# Fitting a nanobody to a rhodanese-like domain

The surface covered by this nanobody lay on a rhodanese-like domain-containing protein from Paenibacillus, where a helix met a set of strands. The helix offered a methionine among charged and polar side chains, and the strands presented tyrosine, glutamine and threonine.

Target sequence: MFIWMIILAAIFLSQLRNQWPVKGLQYISAIELRKMKNSTTLKIIDVRDASDFYEDHCTDAINIYVGRLPFVWSNHIRDGDTIVLLGTDHRSINKSARILNKKAGIKSIYAAFYQNINDPKINKRIICS

Starting nanobody: EVQLVESGGGLVQPGGSLRLSCAASGRSFSDYHMAWFRQAPGQEREFVAGIGWNGRRTLYADSVRGRFTNSRDNSKNTLYLQMNSLRAEDTAVYYCAALSKDGFLGNLILGRPDYWGQGTLVTVSS

In silico complex, binder last:
Amino acid sequence: MFIWMIILAAIFLSQLRNQWPVKGLQYISAIELRKMKNSTTLKIIDVRDASDFYEDHCTDAINIYVGRLPFVWSNHIRDGDTIVLLGTDHRSINKSARILNKKAGIKSIYAAFYQNINDPKINKRIICS
Amino acid sequence: EVQLVESGGGLVQPGGSLRLSCAASGRSFSDYHMAWFRQAPGQEREFVAGIGWNGRRTLYADSVRGRFTNSRDNSKNTLYLQMNSLRAEDTAVYYCAALSKDGFLGNLILGRPDYWGQGTLVTVSS
């Protein structure tokens, strides 16, 4: 009886944590991301699954699916990198940022949507060109 | 609140060098990321160079990379911009800017500092 209550509470707390604002994560627009790309070198990490990335992606982005990120981040991220996460939804982006914050100690992360929900082709053209 | 005063601007020939200074007062200089911006006549103010509160991270606009060096001396509360190999297109009013170290350093690139200086004019002309 108490074991199931603990399990359900853990599941509930995990869901709340996933929706909570991420300390050290700042969402930016496609135009803002383009401005940053023009000014300095960025580490752009596309956190979508590999099939979505294979079908269409920015050539300068690295695909690291959010589920693999805890295990492979150190192969791709160096100290001092300016990191931008690309994804299609807040949940996967926020989870990726929490992983980098916890595993890599990275406290300053930008995020942008690979596709705008209302107009997905516009974001890609601005970000990837 | 921090107050920023730029100095060192002037007239220089193409290929010449200038060193700009920005004196900060009012609050601890080491609590701020610092940056240089510039604005040419008829143009929007643009990011030139940024440096983290502890001096370990530096950011440069592509147009100035390799020619300009941004540095800071926290013991003197002073930000510096060494400008070498100056070109006519570098002619602008140069502004010192500060951003709380709690803010994202990259926000300087986005033109979002907390405080601005008054500016110092740099003219590159033969």
């Amino acid at each position: 009886m108490f074991i199931w209550m603990i399990i359900l509470a853990a599941i509930f707390l995990s869901q709340l944590r996933n929706q909570w604002p991420v300390k050290g994560l700042q969402y930016i627009s496609a135009i803002e991301l383009r401005k940053m790309k023009n000014s300095t070198t960025l580490k752009i990490i596309d956190v979508r699954d590999a099939s979505d990335f294979y079908e269409d992606h920015c050539t300068d982005a690295i695909n690291i699916y959010v589920g693999r990120l805890p295990f492979v981040w150190s192969n791709h991220i160096r100290d001092g990198d300016t990191i931008v996460l690309l994804g299609t939804d807040h949940r996967s982006i926020n989870k990726s940022a929490r992983i980098l914050n916890k595993k890599a100690g990275i406290k300053s992360i930008y995020a942008a949507f690979y596709q705008n929900i209302n107009d997905p082709k516009i974001n890609k053209r601005i970000i990837c060109s | 609140e921090v107050q920023l005063v730029e100095s060192g601007g002037g007239l220089v020939q193409p290929g010449g060098s200038l060193r700009l200074s920005c004196a900060a007062s009012g609050r601890s200089f080491s609590d701020y990321h610092m940056a240089w911006f510039r604005q040419a006549p008829g143009q929007e103010r643009e990011f030139v160079a940024g440096i983290g509160w502890n001096g370990r991270r530096t950011l440069y606009a592509d147009s100035v990379r390799g020619r300009f060096t941004n540095s800071r001396d926290n013991s003197k509360n002073t930000l510096y911009l060494q400008m070498n190999s100056l070109r006519a297109e570098d002619t602008a009013v140069y502004y010192c800017a500060a951003l709380s170290k709690d803010g994202f350093l990259g926000n300087l690139i986005l033109g979002r500092p907390d405080y601005w200086g008054q500016g110092t004019l740099v003219t590159v002309s033969s």

All structures were computed, and every binding outcome was a prediction from a modelled interface, not a measurement. Numbering is sequential along each chain and follows no antibody scheme.

The nanobody initially relied on its CDR3 loop. Its Phe104, Gly106 and Asn107 met target Tyr110, its Ile109 and Leu110 rested against target Met36, and its Arg112 formed a salt bridge with target Glu32. Each design was built on the template, meaning the best sequence so far.

Design 1. Against the target, the N107W and L110F variant was predicted to perform far worse than the template. Binder Asn107 had hydrogen-bonded to target Gln26 and Tyr110, while binder Leu110 had lain against the helix. With both replaced by aromatics, the nanobody could not be placed reliably, and this design alone could not separate their effects.

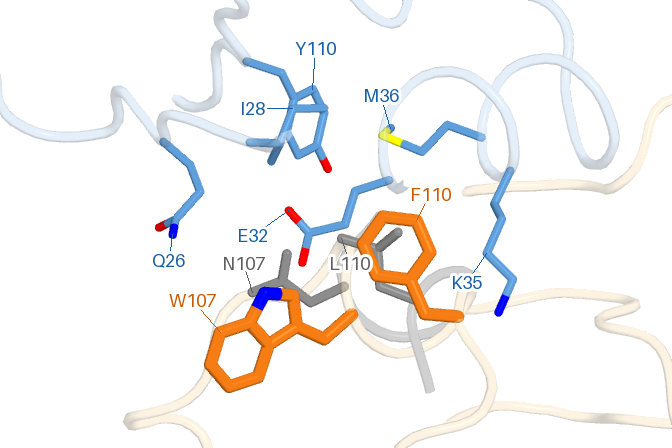
N107W and L110F near target Gln26, Glu32, Met36 and Tyr110, with old side chains gray, new ones orange and target residues blue. Each close-up shows one of several predicted models, with close polar atoms joined by dashes; only those that persist from model to model count as bonds in the text.

Design 2. With only L110F in place, modelled engagement was far worse than the template's. Leucine had fitted against target Glu32 and Met36, and phenylalanine left the binding position uncertain. A rigid ring may have been too bulky for this stretch of helix.

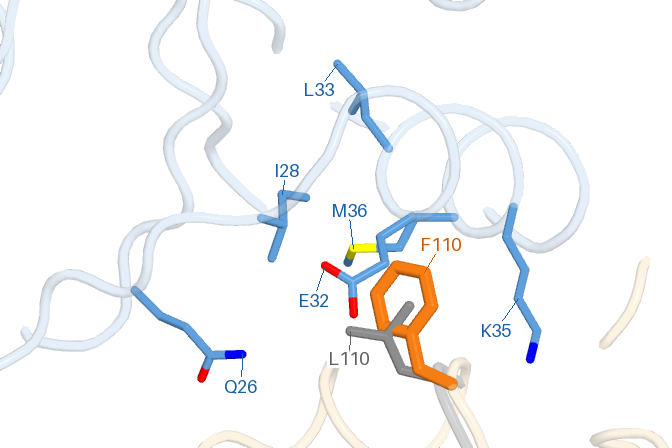
L110F laid onto the template's pose, near target Glu32 and Met36.

Design 3. The F104I substitution compromised predicted affinity. Binder Phe104 had spread across target Gly24, Leu25, Gln26, Ser108 and Tyr110. No dependable structure emerged for isoleucine, but a smaller, branched side chain probably covered that surface less well.

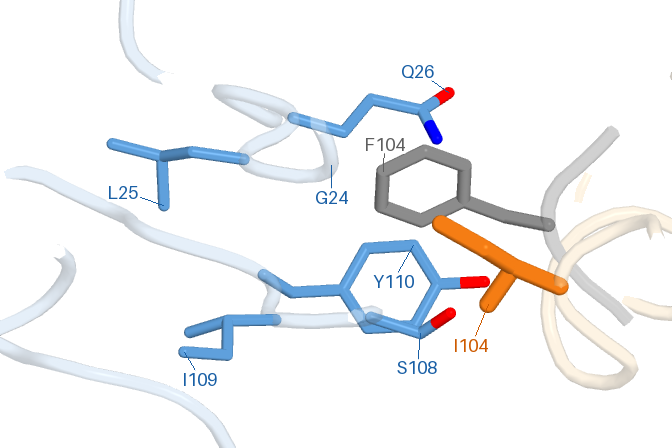
F104I beside target Gly24, Leu25, Gln26, Ser108 and Tyr110.

Design 4. The N107L variant performed far worse than the template in the predictions. Leucine is close to asparagine in size, but its side chain cannot hydrogen-bond to target Gln26 or Tyr110. That was a plausible cause, although the complex was too uncertain to inspect.

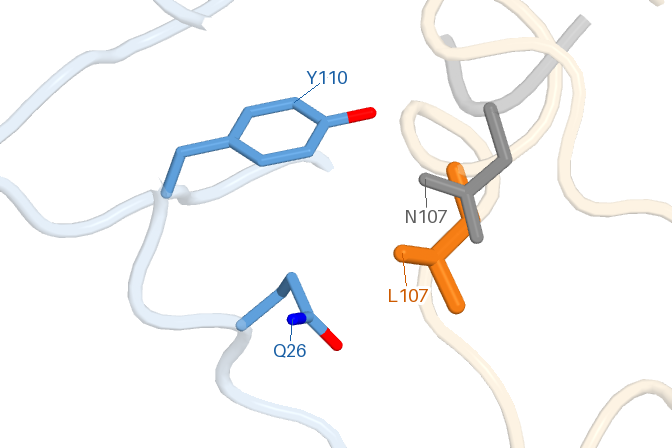
N107L beside target Gln26 and Tyr110.

Design 5. With L59F and F104I in place, computed engagement was worse than the template's, and no clear binding position emerged. Binder Leu59, in CDR2, had made no consistent target contact. Removing the ring at 104 had already hurt on its own, so little could be concluded about L59F.

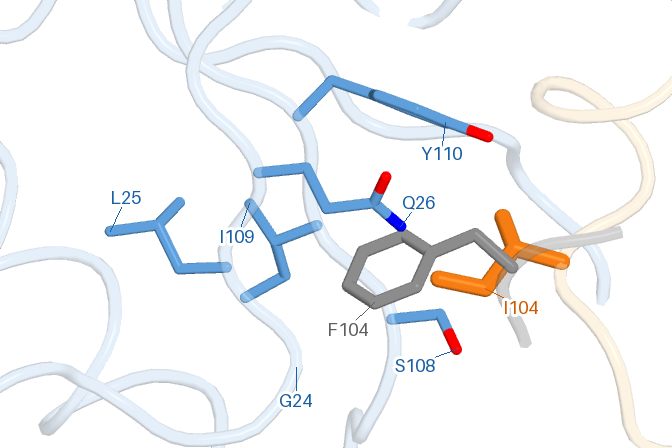
F104I, one of the two substitutions, near target Gln26, Ser108 and Tyr110.

Design 6. The G106P substitution boosted predicted affinity, and this design became the template. Glycine's backbone hydrogen bond to target Tyr110 gave way to proline packing against that residue. Binder Asp62 also reached target Asn38, and binder Ile109 reached target Lys35 and Ser39, while binder Phe104 left target Leu25. Proline may have both supplied a nonpolar face for the tyrosine and stiffened CDR3 in a useful shape.

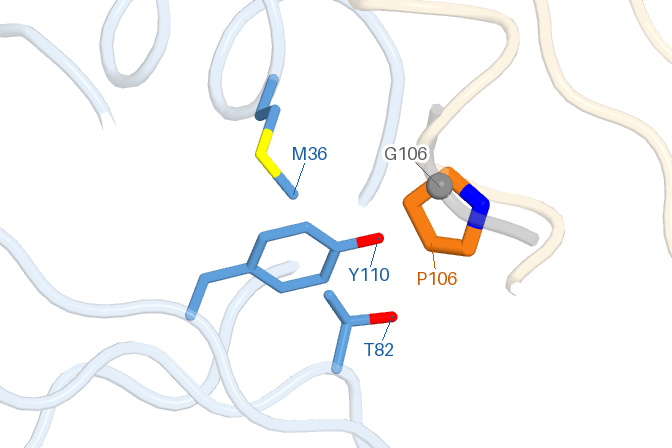
G106P beside target Met36, Thr82 and Tyr110.

Design 7. Against the target, the L59V variant was predicted to perform far worse than the new template. Binder Leu59 had only grazed target Ser39 and Thr40, yet valine left the nanobody without a trustworthy placement. Such faint contacts did not explain so large a loss.

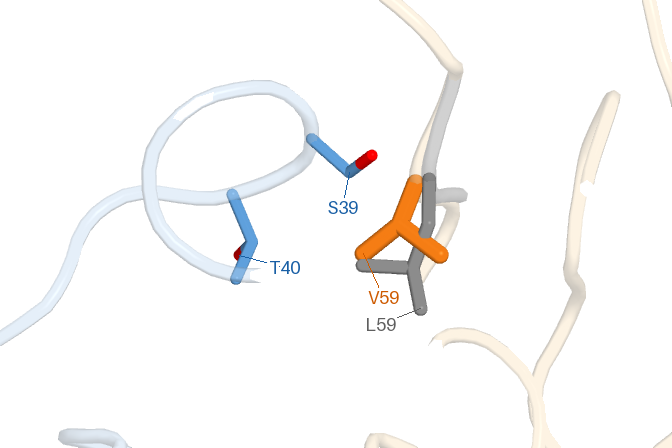
L59V near target Ser39 and Thr40.

Design 8. With I109Q in place, the target was engaged far worse in the model. Binder Ile109 had nestled among target Lys35, Met36, Ser39 and Thr40. The new arrangement was uncertain, but glutamine's polar amide was probably a poor replacement for compact hydrocarbon against the methionine.

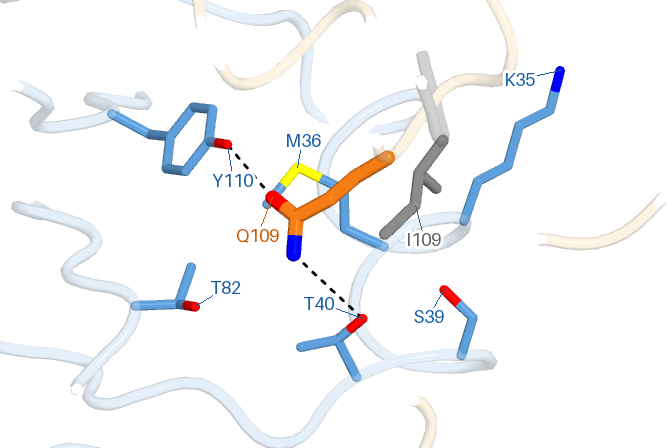
I109Q among target Lys35, Met36, Ser39 and Thr40.

Design 9. The P106N substitution severely compromised predicted affinity. Proline had leaned on target Tyr110, whereas asparagine yielded no reliable complex. This was consistent with a need for proline's nonpolar ring, its backbone restraint, or both.

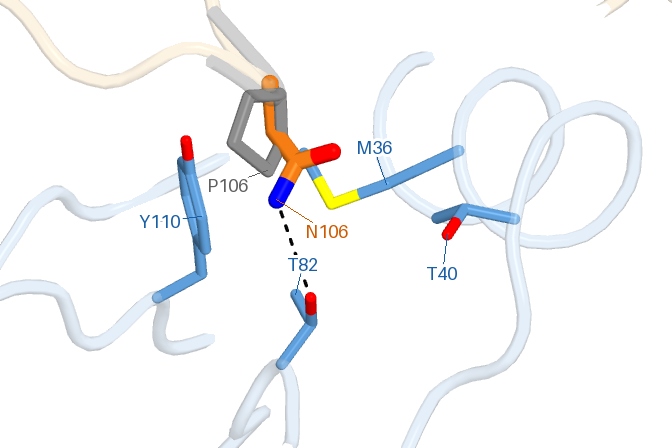
P106N near target Met36, Thr40, Thr82 and Tyr110.

Design 10. The P113A variant was computed to perform better than the template and was carried forward. Neither proline nor alanine at this CDR3 position touched the target consistently, so contacts did not account for the gain. A freer backbone here might have helped the loop settle.

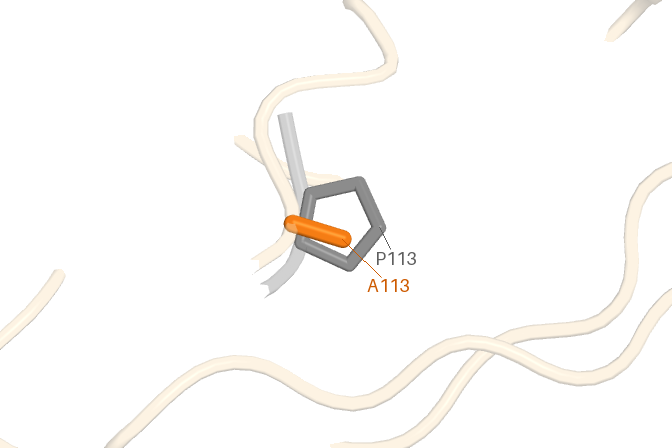
P113A, with no target residue close enough to draw.

Design 11. With N107H in place, predicted engagement was worse than the template's. Histidine kept the side-chain and backbone hydrogen bonds to target Tyr110 and packed against it, but lost the bond to target Gln26. Meanwhile, binder Phe104 traded contact with target Lys107 for Tyr110. Extra packing apparently could not replace asparagine's link between two target residues.

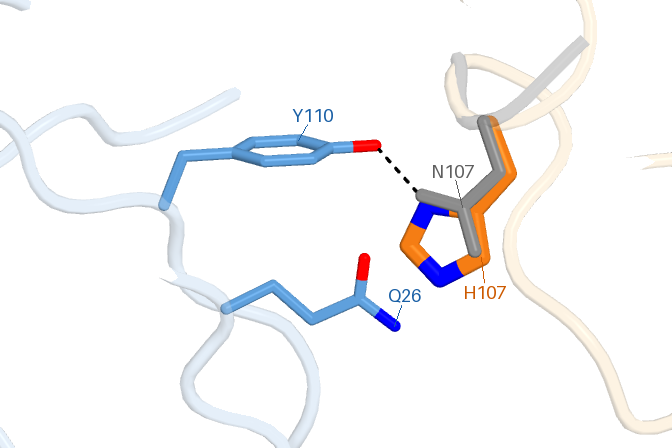
N107H beside target Gln26 and Tyr110.

Design 12. Together, R56D and F104Y boosted predicted affinity, and both entered the template. Binder Phe104 had by now lain against target Lys107 and Ser108, whereas tyrosine covered Ser108 and Tyr110, bringing two aromatic residues together. Binder position 56, in CDR2, reversed its charge without a lasting target contact before or after. Neither substitution was tried alone, so neither could take the credit.

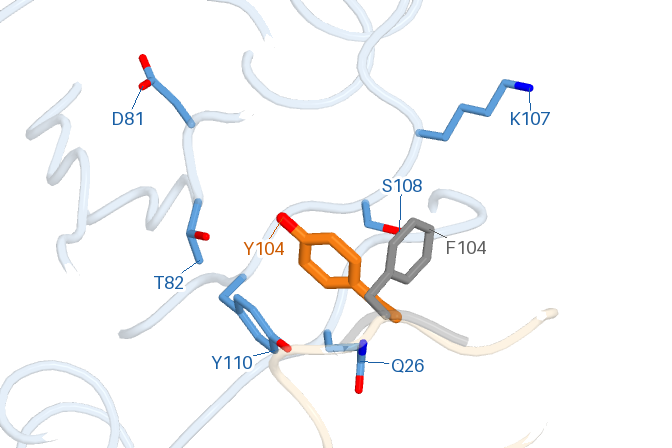
F104Y near target Lys107, Ser108 and Tyr110.

Design 13. Against the target, the N107Y and L110N variant was expected to perform far worse than the template. It put a large ring where asparagine had linked target Gln26 and Tyr110, and a polar amide where leucine had covered target Glu32 and Met36. Either could have hurt, and the model offered no dependable placement.

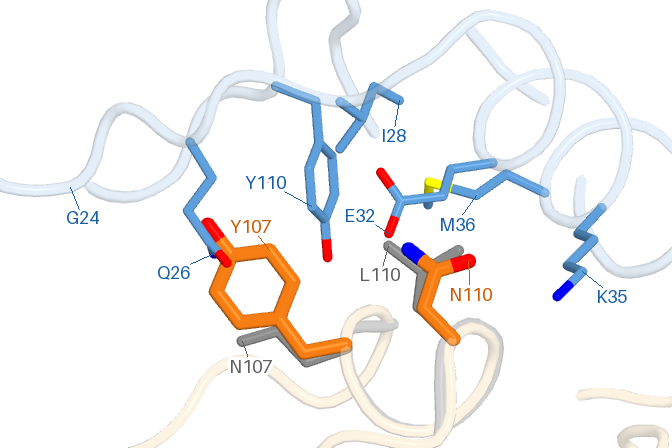
N107Y and L110N laid onto the template's pose, near target Gln26, Glu32, Met36 and Tyr110.

Design 14. With L59S in place, computed engagement was far worse than the template's. Serine brushed target Ser39 and Thr40 as lightly as leucine had. Elsewhere, binder Tyr104 left target Tyr110 and hydrogen-bonded to the backbone of target Lys107, and binder Ile109 lost target Lys35. Taken with L59V, this suggested that leucine supported the interface indirectly.

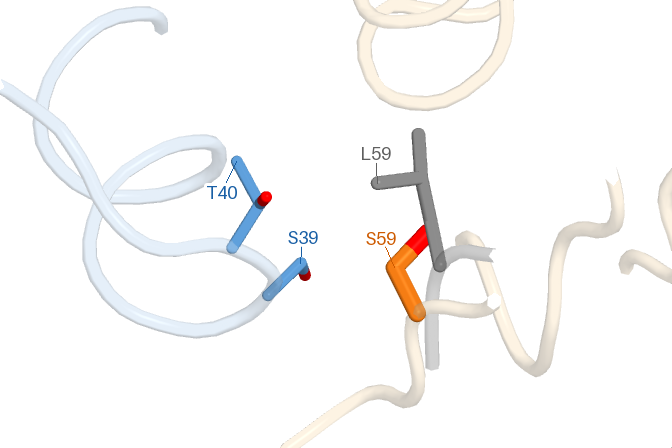
L59S near target Ser39 and Thr40.

Design 15. The P106S substitution sharply reduced predicted affinity. Proline had rested against target Thr82 and Tyr110. Serine kept the Tyr110 contact and added a hydrogen bond to it, but lost Thr82. Binder Tyr104 also gained contact with target Lys107 and a hydrogen bond to the backbone of target Gly24. These additions seemingly counted for less than proline's shape and rigidity.

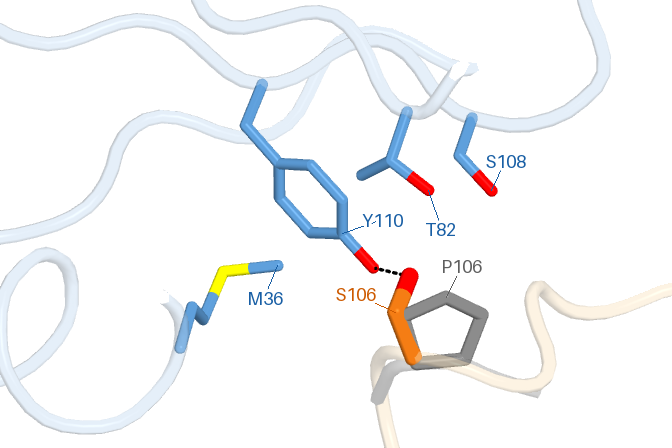
P106S beside target Met36, Thr82, Ser108 and Tyr110.

The best overall was design 12, which carried R56D, F104Y, G106P and P113A. It had a confidently modelled interface and was predicted to bind far better than the starting nanobody.

Final nanobody: EVQLVESGGGLVQPGGSLRLSCAASGRSFSDYHMAWFRQAPGQEREFVAGIGWNGDRTLYADSVRGRFTNSRDNSKNTLYLQMNSLRAEDTAVYYCAALSKDGYLPNLILGRADYWGQGTLVTVSS

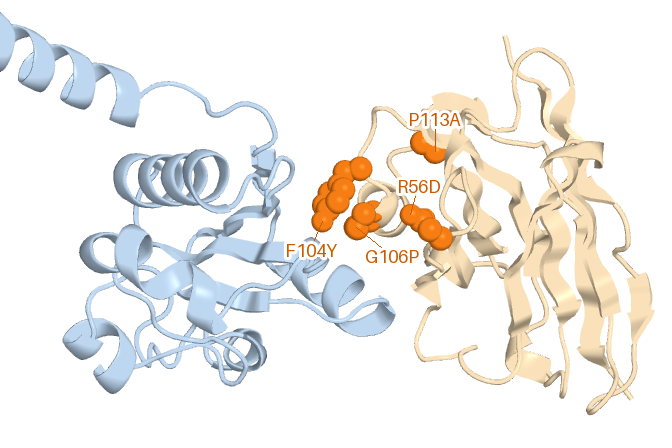
The whole final complex, with the target pale blue, the binder pale orange and side chains that differ from the start as orange spheres.

On the target's strands, the predictions favored a cluster of binder residues around target Tyr110: an aromatic ring at 104, proline at 106, and asparagine at 107 to reach target Gln26 as well. On the helix, they favored the binder's aliphatic Ile109 and Leu110 against target Met36. Away from close contact, they preferred leucine at binder position 59 and alanine over proline at 113.

Several unvaried binder residues completed the modelled interface: Arg112 at target Gln26 and Glu32, Arg57 at Thr40 and Thr82, Asp62 at Asn38, and Phe47 at Ser39. The predictions argued against polar replacements at binder positions 106 and 109, phenylalanine at 110, shorter side chains at 59, and giving up either the ring at 104 or the asparagine at 107.